The target is a DUF3237 domain-containing protein.

Target sequence: MAFQLELRPTPPLQLTPECLVHTGIARLFVTGMLVQGSGAPPEQFGFFIPTATPLPVTATEPQLLAEAHLMTGIATSTSGNFPFGVEHVQAAYLPDPRGGTDRWLYLSGAAHVGREIRLGYRVTVVSM

Starting antibody Fv: VH: EVQLVQSGAEVKKPGESLKISCKGSGYYLGYSELAWVRQMPGKGLEWMGMIYAFFDEIRYSPSFQGQVTISADKSITTAYLQWSSLKASDTAMYYCARALYFMDELDVYWGQGTLVTVSS VL: DIVMTQTPLSSPVTLGQPASISCRSSQSLDYDDFPSALSWLQQRPGQPPRLLIYKTSTRASGVPDRFSGSGAGTDFTLKISRVEAEDVGVYYCMQDYEETPTFGGGTKVEIK

Co-folded model of the target and the binder:
């Protein structure tokens, strides 16, 4: 298993009938060998948004805006200072990984971090 | 329910090559870790390595690095474990295991196992 | 690699009685307040392994509540509160904390 995952969602914020905002904290423990230092590639992450409802395969996909920020402090590596931050993040509705027919909201990205990734996430869903 | 179906038992001689497979349901291999686990006759479990295709990530246990190759077919949900030159000590049961977090709930799906017998 | 040591090697148990299996790691699996990456697997005779417990104490989906896990640091325990005939098999602990995941040597649970 590449990650140990803990999700602490907050209730979604319904801004308008068409606009729903999912927020929370994700903690990912990066298992196995950790690559650190200047020029090291970022750690990739991904998880399904627990407060989202599934999207039927026939439904029109909503517009999505993905945002995330690190809640972790300065890196503790002995190699000196590193770039520390989220490199990119995106959201999409992906096929049910358990074999169902609905699609589920997935947040993914990459970040320069140590062994733990603590993210504040925000995924805005705009339905048409 | 997701099932992993492994290729059938193999009887081989030392020095031969072998590629065994682990096939899942449809579109899902890339969103989860798929690991290979060895169980030698009468022995416990050994983690060999894993592939996480969504991240283009493959990792090996030091004991198996350079001994096997882990790969996946990107157009289907099949993972592979292969040897270029089998040894008698490769005789074992080989399992694939798919570790999937959905939300923060972990589910692990196991293949039925592939028995590989390598003898003169 | 982190070495996982299980005791006992074999645990014969009367039906309906409890069983307890110990797992000790060669180094601490603690990390801040995050649950230790320690899992328990069950392998029934002639079957592939099955996940019972992960993150030390979280039961996997479909696992009966008679199975419980606990521990911290280097010492972890799987308990079966009331052993049933279907619980016969070998139980493995597994760490996925650092380096390569490793398994304990296994504990055979059998009905006496």
């Amino acid at each position: 298993m590449a990650f140990q995952l803990e999700l602490r969602p907050t209730p979604p914020l319904q801004l308008t009938p068409e606009c729903l905002v999912h927020t929370g904290i994700a903690r990912l423990f990066v298992t196995g060998m950790l690559v650190q230092g200047s020029g090291a590639p970022p750690e990739q992450f991904g998880f399904f948004i627990p407060t989202a409802t599934p999207l039927p395969v026939t439904a029109t996909e909503p517009q999505l805006l993905a945002e995330a920020h690190l809640m972790t402090g300065i890196a503790t590596s002995t190699s000196g200072n590193f770039p520390f931050g989220v490199e990119h993040v995106q959201a999409a509705y992906l096929p049910d990984p358990r074999g169902g027919t609905d699609r589920w909201l997935y947040l993914s990205g990459a970040a320069h971090v140590g062994r733990e990734i603590r993210l504040g996430y925000r995924v805005t869903v705009v339905s048409m | 329910e997701v099932q992993l179906v492994q290729s059938g038992a193999e009887v081989k001689k030392p020095g031969e090559s072998l590629k065994i497979s682990c096939k899942g349901s449809g579109y899902y291999l890339g969103y989860s870790e798929l690991a290979w686990v060895r169980q030698m006759p009468g022995k416990g479990l050994e983690w060999m390595g894993m592939i996480y295709a969504f991240f283009d990530e493959i990792r090996y246990s030091p004991s198996f690095q350079g001994q096997v190759t882990i790969s996946a077919d990107k157009s289907i949900t099949t993972a592979y474990l292969q040897w270029s030159s089998l040894k008698a000590s490769d005789t074992a049961m080989y399992y694939c295991a798919r570790a999937l977090y959905f939300m923060d709930e972990l589910d692990v799906y196991w293949g039925q196992g592939t028995l590989v017998t390598v003898s003169s | 690699d982190i070495v996982m040591t299980q005791t006992p090697l074999s645990s014969p148990v009367t039906l309906g009685q409890p069983a307890s299996i110990s797992c000790r790691s060669s180094q601490s699996l603690d990390y801040d307040d995050f649950p230790s990456a320690l899992s328990w697997l069950q392998q029934r005779p002639g079957q592939p392994p099955r996940l019972l417990i992960y993150k030390t104490s979280t039961r996997a989906s479909g696992v009966p509540d008679r199975f419980s896990g606990s521990g911290a640091g280097t010492d972890f325990t799987l308990k079966i509160s009331r052993v049933e005939a279907e619980d016969v098999g070998v139980y493995y602990c597994m760490q996925d904390y650092e380096e390569t995941p490793t398994f304990g040597g296994g504990t055979k649970v059998e009905i006496k």

Every structure and binding effect described here is predicted by computation, not measured.

Round 1 makes H:M103G, and predicted binding is stronger. (H: and L: mark the antibody's heavy and light chains, target residues have no prefix, and each chain is numbered sequentially.) In CDR-H3, the methionine lies against F48, I49, P50 and W104. Glycine gives up those contacts and forms a backbone-to-backbone hydrogen bond with F48, while its neighbor H:F102 reaches P50. Removing the side chain probably lets the loop settle closer to the target. This design becomes the baseline.

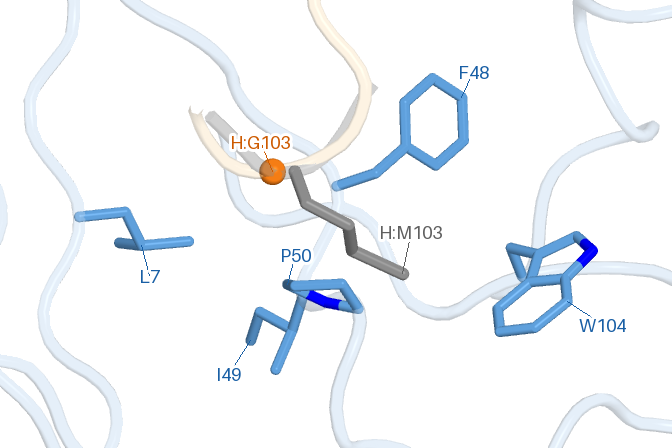
H:M103G beside F48, I49, P50 and W104, with the old side chain in gray, the new residue in orange and target residues in blue. The close-ups each come from a single predicted structure, whose polar contacts are dashed; the text goes by what most predictions agree on, which may be fewer bonds.

Round 2 tries H:Y31I + L:E99L, and predicted binding is about the same. In CDR-H1, isoleucine keeps the tyrosine's contacts with F48 and L94 and adds P97. In CDR-L3, leucine still touches M33, but the backbone hydrogen bond to T31 disappears, as do bonds from CDR-H3 to F48 and L7. The added packing may offset these losses. The baseline stays.

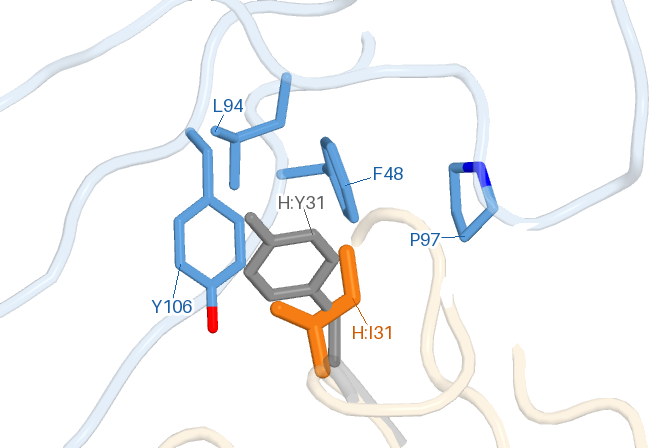
H:Y31I with target residues F48, L94, P97 and Y106.

In round 3, L:F34H leaves predicted binding essentially unchanged. This CDR-L1 phenylalanine rests on the strand residues Q4, R27 and F29. Histidine keeps F29, touches E6 and hydrogen-bonds to Q4 and E6. On this partly polar surface, hydrogen bonds seem a fair exchange for packing, and the mutation is not kept.

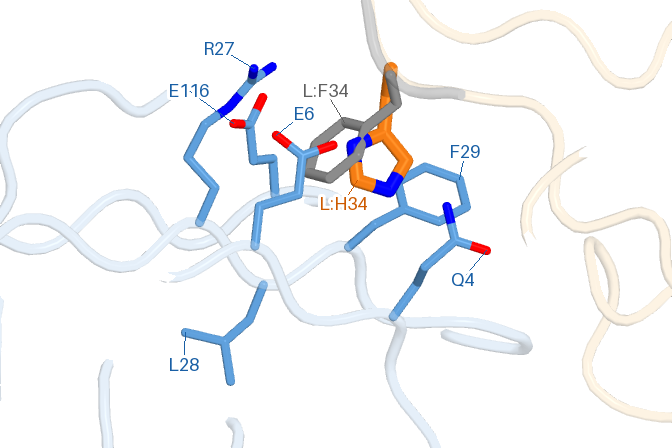
L:F34H with target residues Q4, E6, R27 and F29.

Round 4 introduces H:F102T + H:D104Y, and predicted binding is far weaker. H:F102 sits among F48, P50, P97, R98 and W104, a largely nonpolar pocket suited to an aromatic ring. Threonine hydrogen-bonds to R98 but no longer reaches F48 or P50. Further along CDR-H3, tyrosine meets P9 and P50, abandoning the aspartate's contacts with E6 and L7, including a hydrogen bond to the L7 backbone. Either mutation could be costly, and both are dropped.

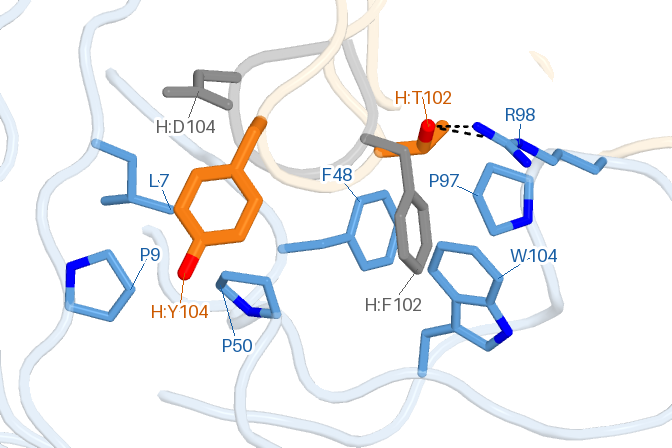
H:F102T + H:D104Y with target residues L7, P9, F48, P50, R98 and W104.

With H:Y109I + L:K55R in round 5, predicted binding is weaker. The CDR-H3 tyrosine only grazes R98, and isoleucine makes no consistent contact. In CDR-L2, arginine touches Q4 and bonds to the L5 backbone just as lysine does. These local contacts do not explain the decline, although CDR-H2 loses interactions with F3, Q44 and Y106 elsewhere. The baseline is retained.

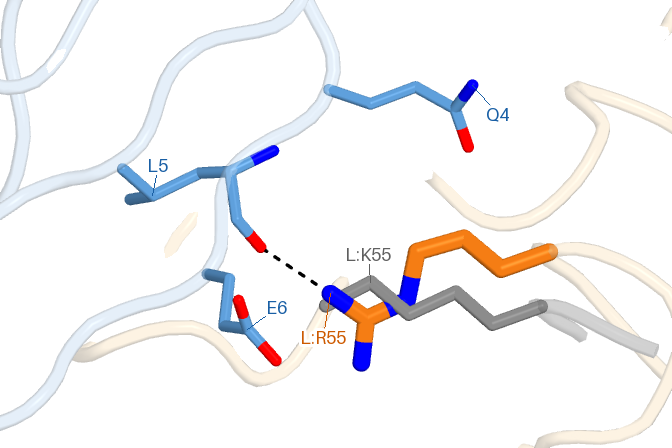
L:K55R with target residues Q4, L5 and E6.

Round 6 tests H:Y109E + L:P35N, with little change in predicted binding. Glutamate at H:109 has no lasting partner on the target. In CDR-L1, asparagine replaces the proline's backbone hydrogen bond to Q4 with a bond to E6. L:Y31 also gains a bond to E6, while L:D32 loses both its salt bridge to R118 and its unfavorable proximity to E116. The changes appear to cancel, and neither mutation is adopted.

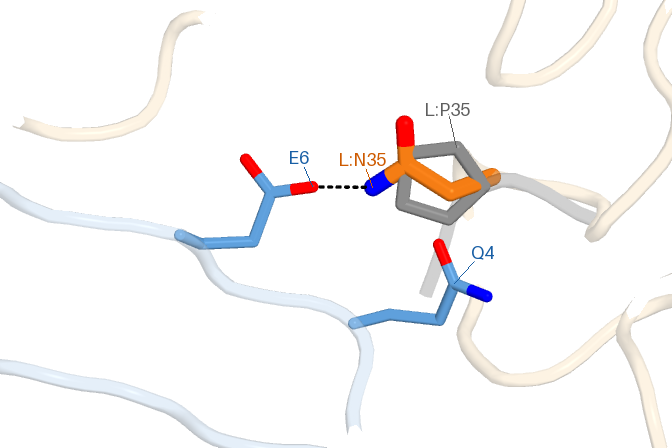
L:P35N with target residues Q4 and E6.

Round 7 makes L:D32E, and predicted binding holds steady. The CDR-L1 aspartate forms salt bridges with R27 and R118 while lying near the like-charged E116. The longer glutamate keeps R118, remains near E116 and loses R27, which suggests that this particular bridge is dispensable. Aspartate stays in the baseline.

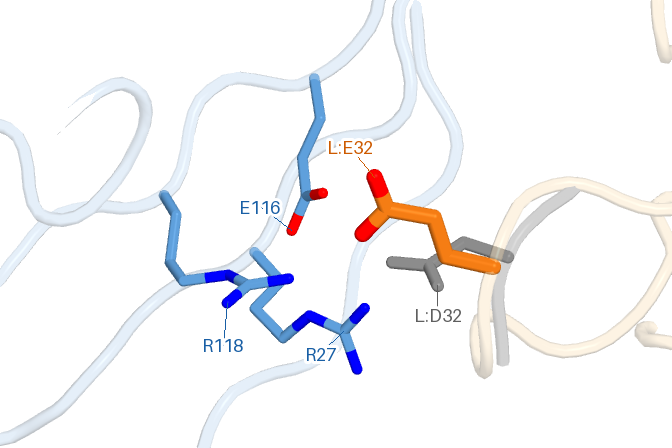
L:D32E with target residues R27, E116 and R118.

In round 8, H:F102I gives weaker predicted binding. Isoleucine retains P97, R98 and W104 but loses F48 and P50, and the distant L:D32 salt bridges also disappear. Because this mutation stands alone, it suggests that hydrophobicity is not enough here: the pocket seems to need the reach and flat face of the ring. Phenylalanine is retained.

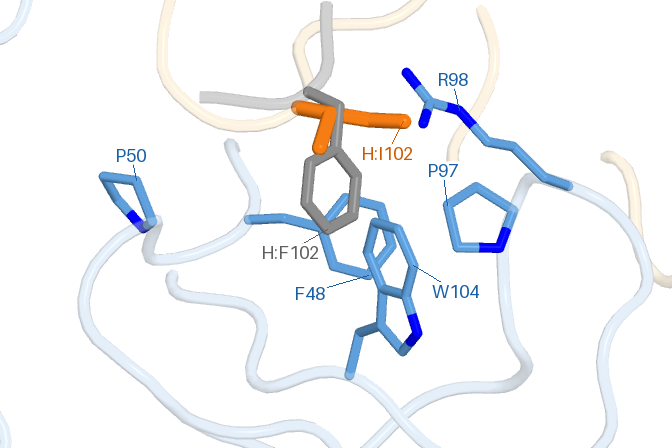
H:F102I with target residues F48, P50, P97, R98 and W104.

Round 9 combines H:R59K + H:F102E, and predicted binding is much weaker. In CDR-H2, both arginine and lysine merely brush the target near G32. Glutamate at H:102 forms a salt bridge with R98 but gives up F48, P50, P97 and W104. Given round 8, the vacated pocket is the likelier cause, and a new charge pair apparently cannot replace that packing. Both mutations are discarded.

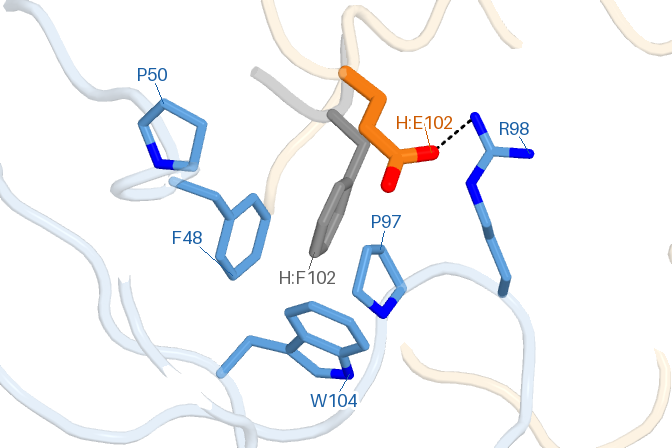
H:F102E with target residues F48, P50, P97, R98 and W104.

After L:F34P + L:Y97T in round 10, predicted binding is comparable to the baseline's. Proline exchanges the ring's packing against Q4, R27 and F29 for a backbone hydrogen bond to R27. In CDR-L3, threonine loses the tyrosine's F29 contact and backbone bond to R115. New contacts from L:D33 to R27 and L:E98 to R115 may compensate, but they do not fully explain the tolerance. The pair is set aside.

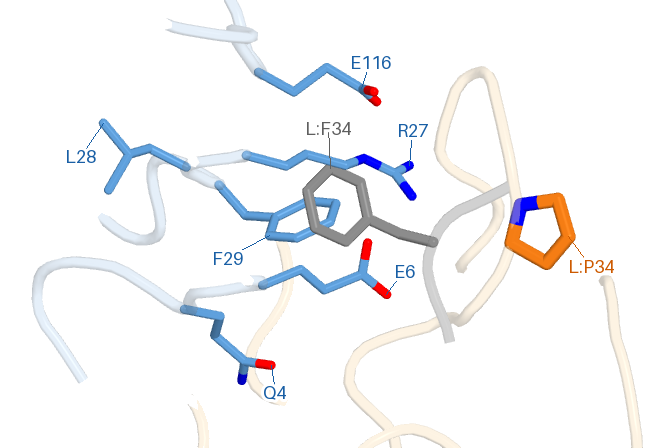
L:F34P with target residues Q4, R27 and F29.

Round 11 tries H:L100D + L:F34Y, which makes predicted binding far weaker. Tyrosine preserves the phenylalanine's contacts and adds a hydrogen bond to the Q4 backbone. In CDR-H3, aspartate touches P97 as leucine does, but puts a charge against a nonpolar ring, and H:F54 loses Y106 and S108. Stripping water from that carboxylate is a plausible cost, though the two mutations are not tested separately. Neither is kept.

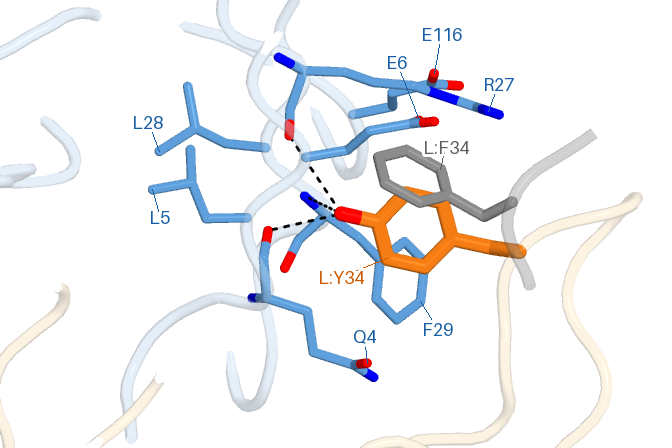
L:F34Y with target residues Q4, R27 and F29.

Round 12 brings H:Y101W + H:D104N, and predicted binding is stronger. In CDR-H3, the tyrosine touches M1 and L5. Tryptophan extends this to F3 and Q4 and hydrogen-bonds to the F3 backbone, so its larger ring seems well matched to the target's N-terminal strand. Asparagine loses the aspartate's E6 contact but keeps the packing and backbone bond at L7, which evidently need no charge. The gain comes despite loss of the bond between H:G103 and F48. Both mutations enter the baseline.

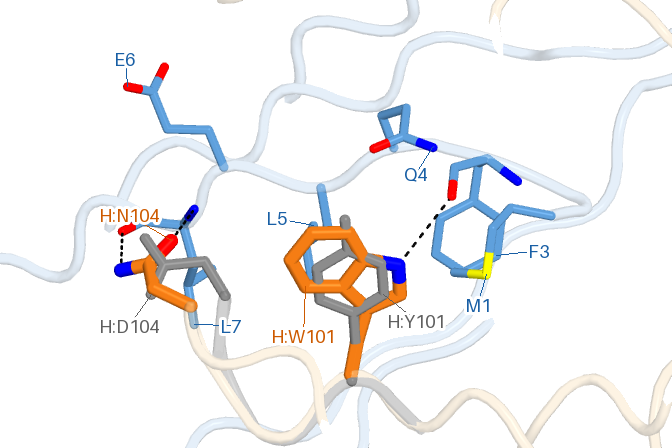
H:Y101W + H:D104N with target residues M1, F3, Q4, L5, E6 and L7.

In round 13, H:R98M + H:N104V leaves predicted binding far weaker. In the baseline, these CDR-H3 side chains hydrogen-bond to the target backbone, H:R98 at P97 and H:N104 at L7. Neither methionine nor valine can donate such a bond from its side chain, which may account for the decline. However, the variant cannot be placed reliably on the target, so its contacts are unknown. The baseline stands.

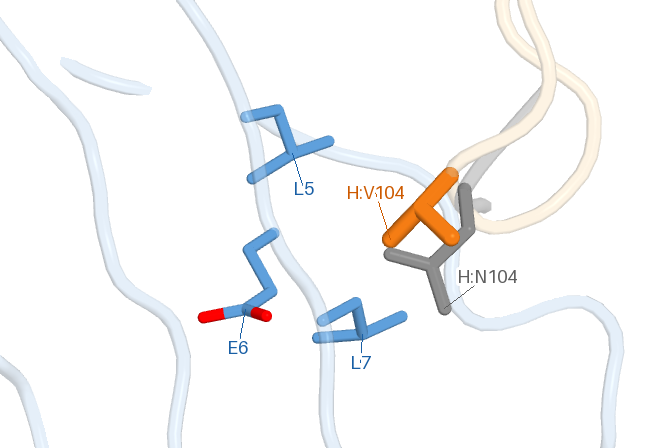
H:N104V, overlaid on the earlier design's pose, with target residues L5, E6 and L7.

Round 14 makes H:A99N, with no appreciable change in predicted binding. Alanine and asparagine both touch M1 from this CDR-H3 position. There appears to be room for the amide, but it finds no new partner on the target, and alanine remains.

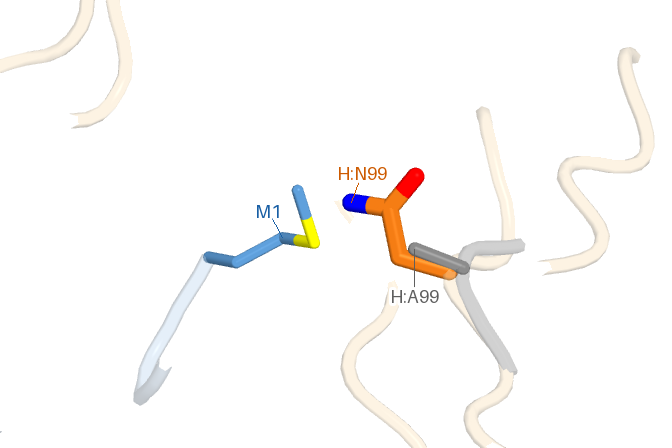
H:A99N with target residue M1.

With L:F34W + L:A37F in round 15, predicted binding is stronger. L:F34 now contacts Q4, E6, R27 and F29; tryptophan keeps these, adds L5, L28 and E116, and hydrogen-bonds to E116. Also in CDR-L1, phenylalanine at L:37 extends the alanine's Q4 contact to F29. Elsewhere, H:R59 engages A2 and T31. The larger rings probably cover these strands more completely, although their separate contributions are unknown. The pair is carried forward.

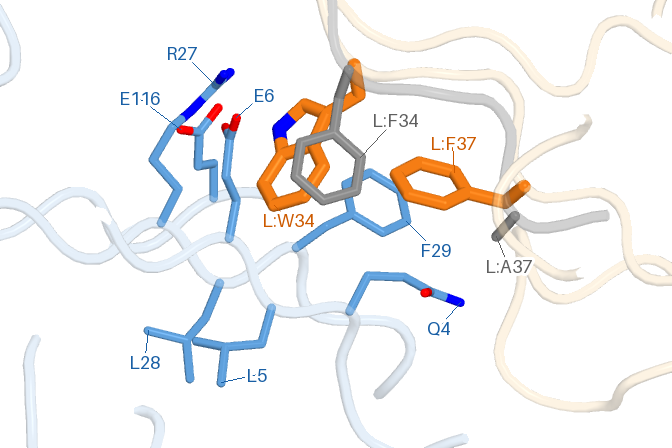
L:F34W + L:A37F with target residues Q4, L5, E6, R27, L28, F29 and E116.

Round 16 tests H:F54H + L:Y97L, and predicted binding stays about level. In CDR-H2, histidine keeps the phenylalanine's contact with Y106 but loses S108. In CDR-L3, leucine reproduces the tyrosine's F29 contact and backbone hydrogen bond to R115. With most interactions preserved, the exchange seems neutral, and the baseline is unchanged.

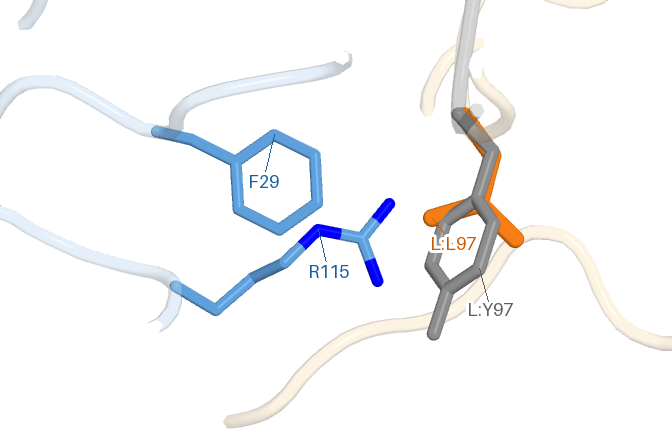
L:Y97L with target residues F29 and R115.

The best design is the baseline from round 15, carrying H:Y101W + H:M103G + H:D104N + L:F34W + L:A37F. Its predicted binding is far stronger than that of the starting antibody, and its interface is modelled with confidence.

Final sequence: VH: EVQLVQSGAEVKKPGESLKISCKGSGYYLGYSELAWVRQMPGKGLEWMGMIYAFFDEIRYSPSFQGQVTISADKSITTAYLQWSSLKASDTAMYYCARALWFGNELDVYWGQGTLVTVSS VL: DIVMTQTPLSSPVTLGQPASISCRSSQSLDYDDWPSFLSWLQQRPGQPPRLLIYKTSTRASGVPDRFSGSGAGTDFTLKISRVEAEDVGVYYCMQDYEETPTFGGGTKVEIK

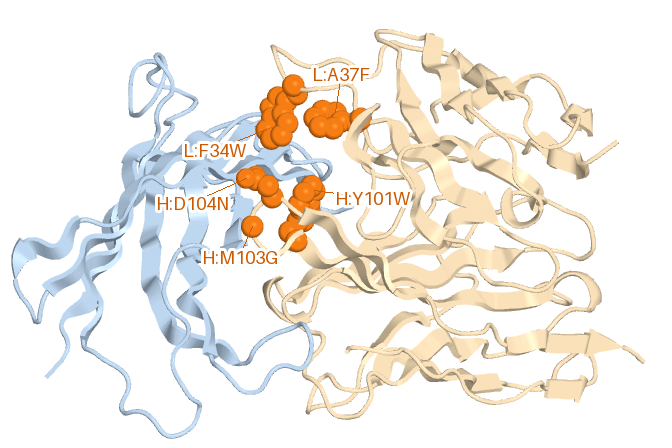
The final complex, with the target in pale blue, the binder in pale orange and side chains that differ from the start as orange spheres.

For this target, the predictions favor large aromatic side chains in CDR-H3 and CDR-L1. Phenylalanine at H:102 fills the pocket of F48, P50, P97, R98 and W104, with glycine preferred to methionine beside it at H:103. Tryptophan at H:101 covers the N-terminal strand, while tryptophan at L:34 and phenylalanine at L:37 together cover the surface around Q4 and F29. Around these rings, the favored design keeps polar side chains that bond to the target backbone, notably H:R98 and H:N104, and a nonpolar H:L100 against P97. Positions H:31, H:54, H:99, L:32 and L:97 tolerate the substitutions tried, and L:34 accepts smaller residues without benefit.

The predictions most clearly disfavor replacing the ring at H:102 with a smaller or charged side chain. On the less certain evidence of paired mutations, they also argue against a charge at H:100, tyrosine at H:104, nonpolar residues at both H:98 and H:104, and the combination H:Y109I + L:K55R.